Client: My target is the endolytic peptidoglycan transglycosylase RlpA: MRSPAPPLALLLVGLALAGCASSRSGHECGRASWYGLDGNRTANGEIANSRGMTAAHPSLPFGTKMRVKNMDNGRTVTVRINDRGPFAKGRVVDVTEAAAMRLGFRDAGVARVCLARS

The starting binder is this nanobody: AVQLQASGGGFVQPGGSLRLSCAASGFTFSSSNMGWFRQAPGKEREFVSAIDGSDGSTYYADSVKGRFTISRDNSKNTVYLQMNSLRAEDTATYYCAAEVPLRGPKGAWGVIAYWGQGTQVTVSS

Where do they meet?

Consultant: Numbering each chain sequentially, rather than by an antibody scheme, the site centres on target F87, which lies against binder N33, F37, A50, A97 and E99. Binder E44 and E99 form salt bridges with target R84 and R91, respectively. In CDR3, the backbone of V111 hydrogen-bonds to the backbone of target W34 and G36. All structures and binding effects here are computed estimates, with no experimental test behind them.

Client: What happens with K106S, W109S and V111G in the binder's CDR3?

Consultant: The combination is predicted to be neutral, so the start remains the parent sequence. Binder K106 and W109 only graze the target, leaving little for the serines to lose. G111 keeps the backbone hydrogen bond to target W34, which needs no side chain, though the bond to target G36 disappears.

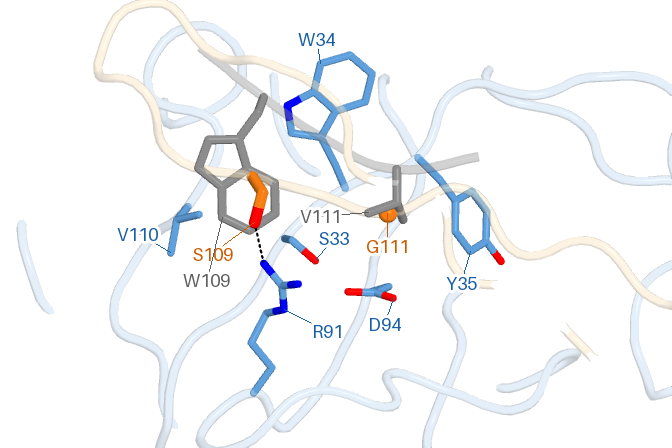
V111G and W109S are shown near target W34, Y35 and R91, with old side chains in gray, new ones in orange and target residues in blue. The close-ups each come from a single predicted structure, whose polar contacts are dashed; a bond that most other predictions lack is treated as absent in the text.

Client: And A98Y on its own?

Consultant: That edit is predicted to be strongly deleterious. Binder A98, at the base of CDR3, makes only glancing contact with target F87, and with tyrosine there the complex cannot be modelled reliably. The ring may crowd the interface or disturb the loop, but that is an inference.

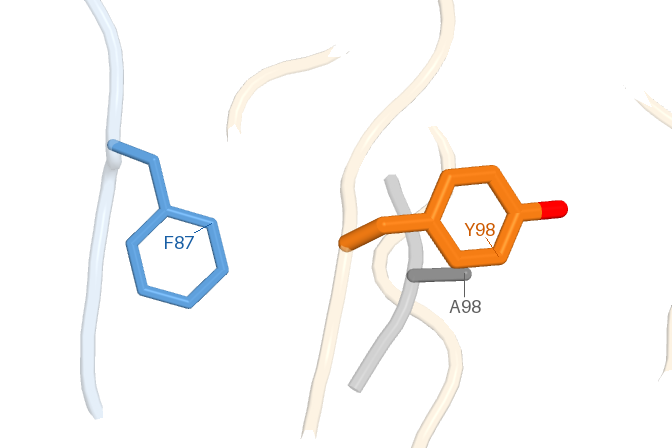
A98Y is shown beside target F87.

Client: The next candidate combines G35Y, A50M and V111Y.

Consultant: The prediction is strongly deleterious. In the parent sequence, G35 in CDR1 brushes target F87, A50 in CDR2 rests against it, and V111 pairs with the target backbone. The candidate has no dependable binding geometry. Larger side chains could fill the space that target F87 occupies, although no single edit can be blamed.

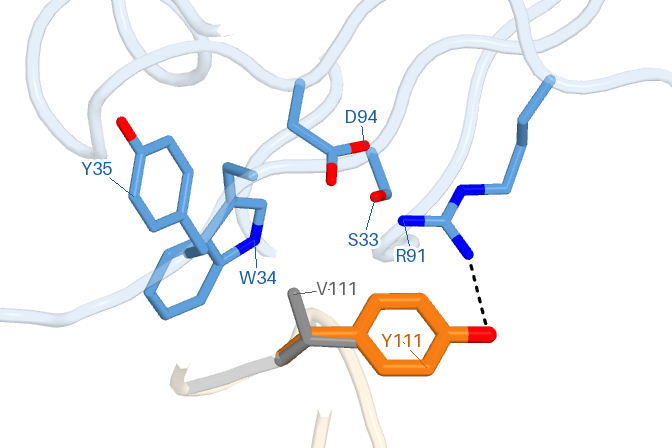
V111Y is shown with target S33, W34, Y35, R91 and D94.

Client: What about A97F?

Consultant: It is predicted to be strongly deleterious, so the parent sequence is still the start. The methyl group of binder A97 sits directly against target F87. Aromatic rings can stack, but only given room, and this candidate finds no convincing placement on the target. Alanine probably suits the spot because it is small.

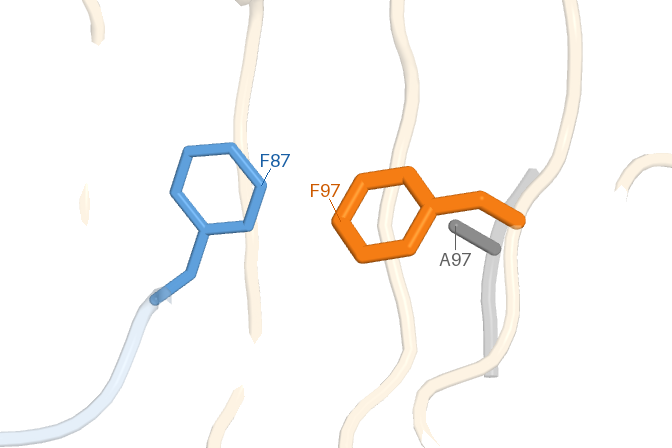
A97F is shown next to target F87.

Client: How do L102Y and A113Y fare together?

Consultant: They are predicted to be beneficial, and this candidate becomes the parent sequence. Both lie in CDR3. Binder L102 has no lasting contact, whereas Y102 leans on target W34. Binder A113 touches target Y35, while Y113 reaches target A56, F87 and D94, hydrogen-bonding to D94 and, through its backbone, to target N40. A ring tipped with a hydroxyl plausibly suits this partly nonpolar, partly acidic patch, but the contributions of the two edits cannot be separated.

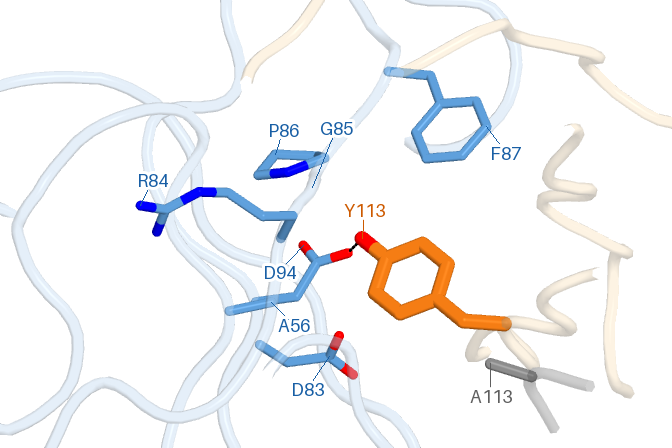
A113Y is shown among target A56, D83, R84, F87 and D94.

Client: From that parent sequence, what does A108H do?

Consultant: It is predicted to be deleterious and is dropped. Binder A108, in CDR3, rests against the target helix at R106 and D107. Histidine keeps those contacts and adds target W34, while binder W109 loses a contact with target P7. The contacts alone do not clearly explain the decline.

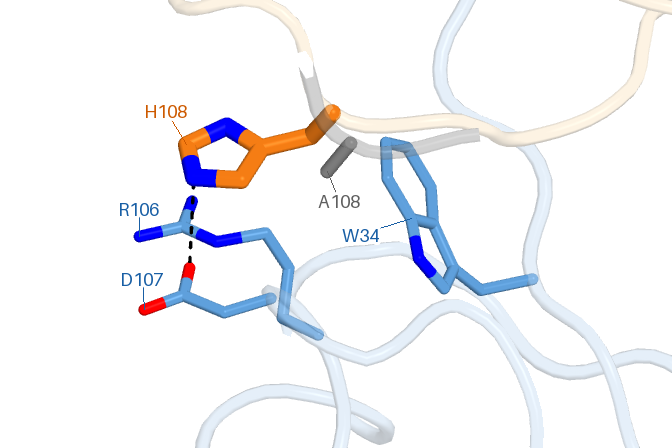
A108H is shown with target W34, R106 and D107.

Client: And Y102G with G110A?

Consultant: This pair is predicted to be deleterious. Removing the ring at binder 102 ends its contact with target W34. Binder A110 presses against that tryptophan, which G110 only skims, but the nanobody shifts and loses contacts with target A43 and D107. Either the missing ring or a methyl group in a tight stretch of CDR3 could be responsible.

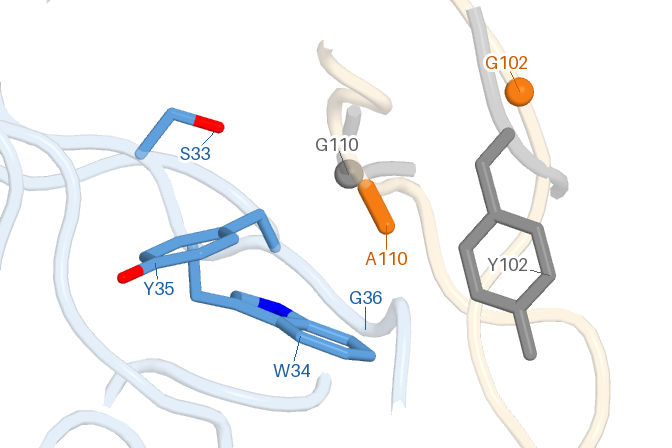
G110A and Y102G are shown along target S33, W34, Y35 and G36.

Client: What is the outcome for I112A?

Consultant: The edit is predicted to be beneficial and joins the parent sequence. Isoleucine and alanine at this CDR3 position both touch target L37, and with alanine, binder Y102 reaches that leucine too. Trimming the branched side chain may let the loop settle more closely around it.

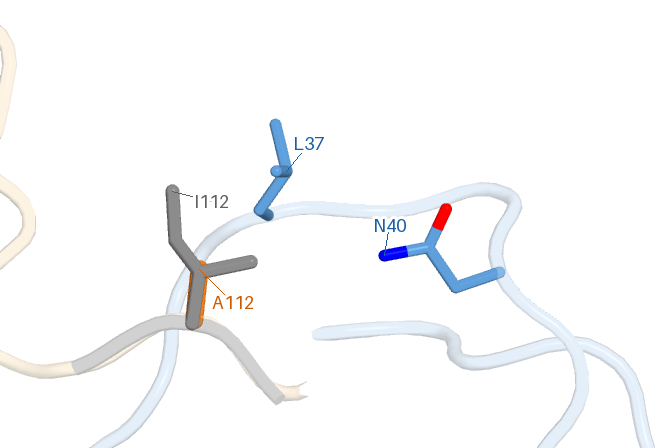
I112A is shown near target L37 and N40.

Client: How about A108N?

Consultant: Asparagine is predicted to be deleterious there. Where binder A108 lies against target R106 and D107, N108 hydrogen-bonds to the backbone of the first and still touches the second. The new bond may not repay the cost of stripping water from an amide, or the larger side chain may simply fit less well.

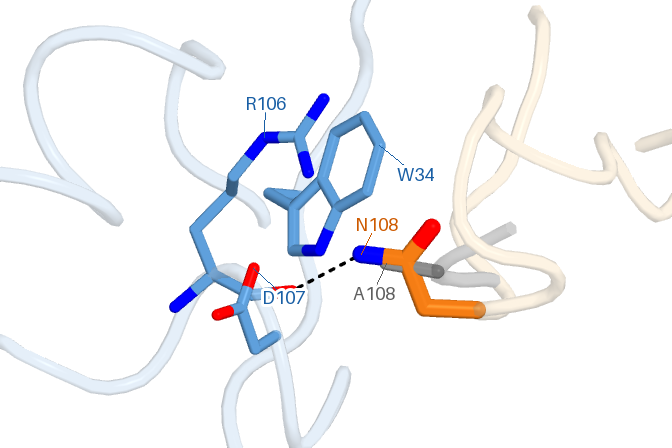
A108N is shown beside target W34, R106 and D107.

Client: And A108W?

Consultant: It too is predicted to be deleterious, so alanine stays. Tryptophan adds target W34 to the helix contacts, but binder Y102 loses target G36 and binder V111 loses target Y35. Histidine, asparagine and tryptophan differ in chemistry yet all trail alanine, which suggests that size is the shared problem.

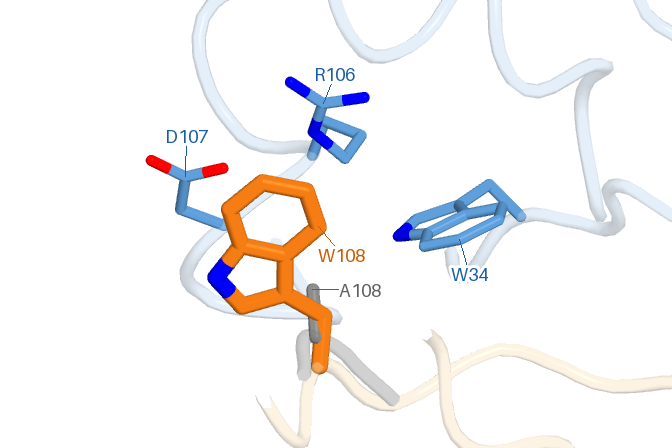
A108W is shown with target W34, R106 and D107.

Client: Another candidate carries Y59I, G104A and K106S.

Consultant: Together they are predicted to be beneficial, and all three enter the parent sequence. In CDR2, I59 keeps the tyrosine's contact with target K89 and adds target A88. In CDR3, A104 sits against target W34, which glycine hardly reaches, although binder Y102 gives up that contact. Binder K106 lies near the similarly positive target R106, while S106 removes that charge and hydrogen-bonds to target E97. Closer packing and less repulsion could both contribute. None gets sole credit, and K106S also appears in the earlier neutral candidate.

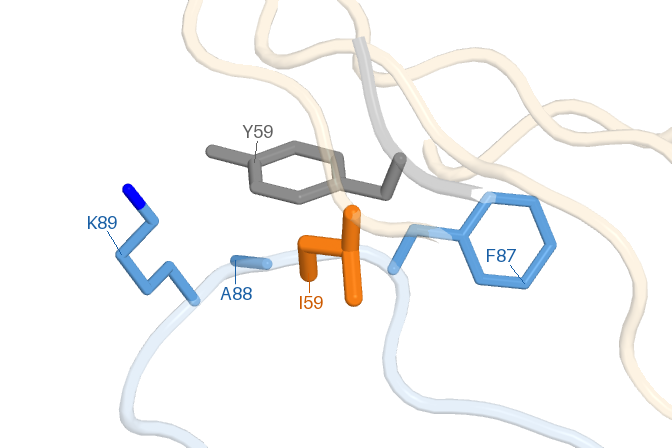
Y59I is shown by target F87, A88 and K89.

Client: What if I59Y is paired with W109E?

Consultant: That is predicted to be deleterious. Binder Y59 touches target K89 but no longer A88, and the bond from binder S106 to target E97 is lost. Binder E109, like the tryptophan, only grazes target W34 and G109. This fits a preference for isoleucine at 59, but the new charge in CDR3 could also be the cause.

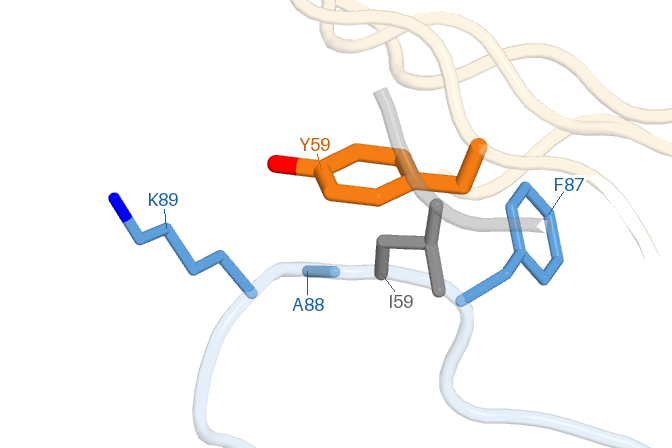
I59Y is shown by target F87, A88 and K89.

Client: How does the candidate with A104I and G110N compare?

Consultant: It is predicted to be strongly deleterious. Binder I104 retains target W34 and extends to D107, while binder N110 turns a faint contact with W34 into packing and a hydrogen bond to its backbone. However, the nanobody moves, with its Y102 leaving target G36 and L37 and its S106 leaving target E97. The added bulk seems to gain local contacts at the expense of the loop's overall fit.

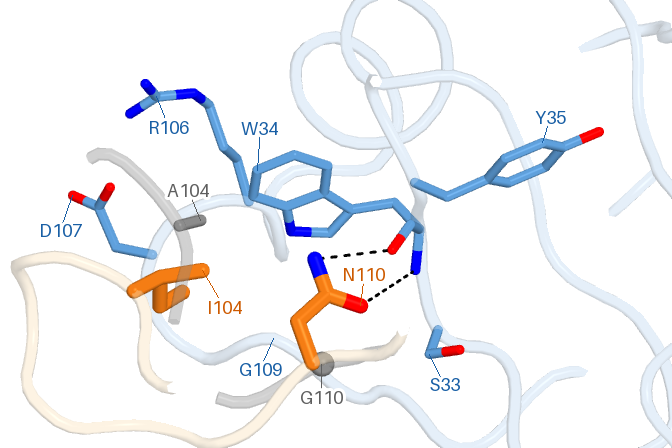
A104I and G110N are shown near target W34 and D107, with the old binder superimposed on the new pose.

Client: And N33Q with A104M?

Consultant: Here too the prediction is strongly deleterious. In CDR1, Q33 keeps target F87 and adds A88, and binder M104 touches target W34 as alanine does. Some contacts appear elsewhere, but binder S106 loses target E97 and binder V111 loses target Y35. Both candidates with a large residue at 104 fare badly, hinting at limited room, though each carries a second edit.

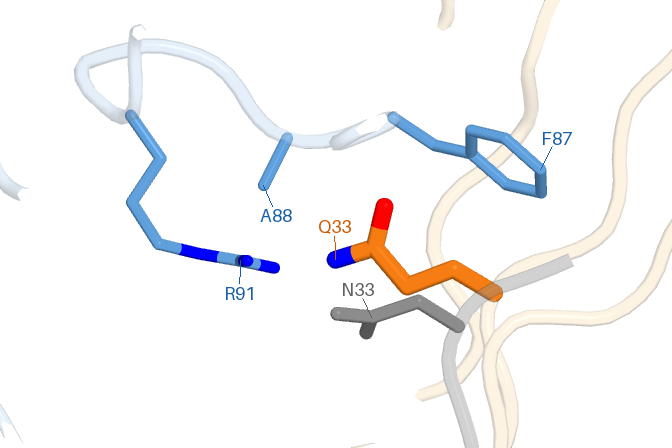
N33Q is shown with target F87, A88 and R91.

Client: What does Y114F change?

Consultant: It is predicted to be neutral, and the parent sequence keeps tyrosine. Either ring at the end of CDR3 lies against target L37 and N40, so the hydroxyl appears to add little.

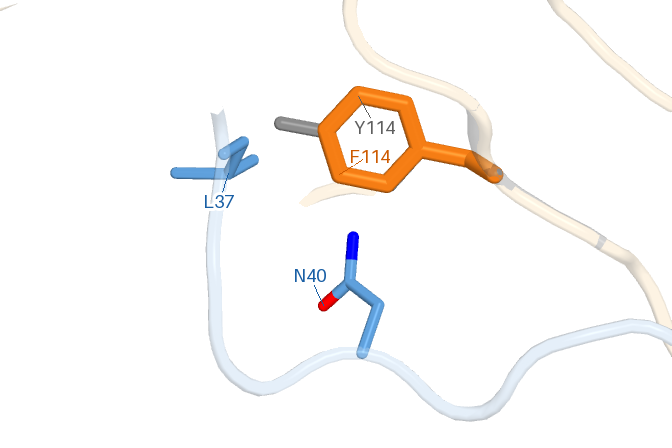
Y114F is shown near target L37 and N40, with the old binder superimposed on the new pose.

Client: Which candidate ranks highest overall?

Consultant: The one carrying Y59I, L102Y, G104A, K106S, I112A and A113Y, a set predicted to be strongly beneficial relative to the start, with a confidently modelled interface.

Its sequence is: AVQLQASGGGFVQPGGSLRLSCAASGFTFSSSNMGWFRQAPGKEREFVSAIDGSDGSTIYADSVKGRFTISRDNSKNTVYLQMNSLRAEDTATYYCAAEVPYRAPSGAWGVAYYWGQGTQVTVSS

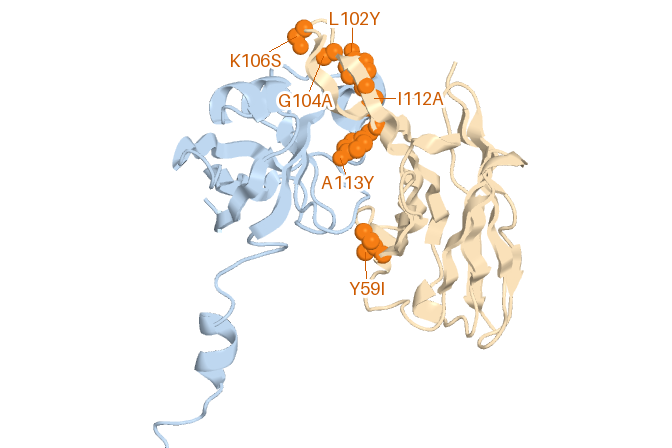
The whole final complex is shown with the target in pale blue, the binder in pale orange and side chains that differ from the start as orange spheres.

Client: So what does this target want from a binder?

Consultant: The predictions favor room for target F87, with small residues at binder 35, 50, 97 and 98, and a tyrosine at 113 that touches this ring while bonding to target D94. The framework supplies F37, E44, R45 and W115 around target R84, although no candidate varies them.

In CDR3, the favored design pairs the backbone of 111 with target W34 and G36, and surrounds target L37 with alanine at 112 and aromatic rings at 102 and 114. It has alanines at 104 and 108 against target W34, serine at 106 facing target E97 and, in CDR2, isoleucine at 59 against target A88 and K89. The preferences for alanine at 97, 98, 108 and 112 are the clearest, since they rest on single edits.

The predictions argue against enlarging the small residues around target F87, or going beyond alanine at binder 108 and probably 104, and they lean toward keeping glycine at 110. An extra contact is a poor guide to predicted binding if the rest of the loop has to move to make it.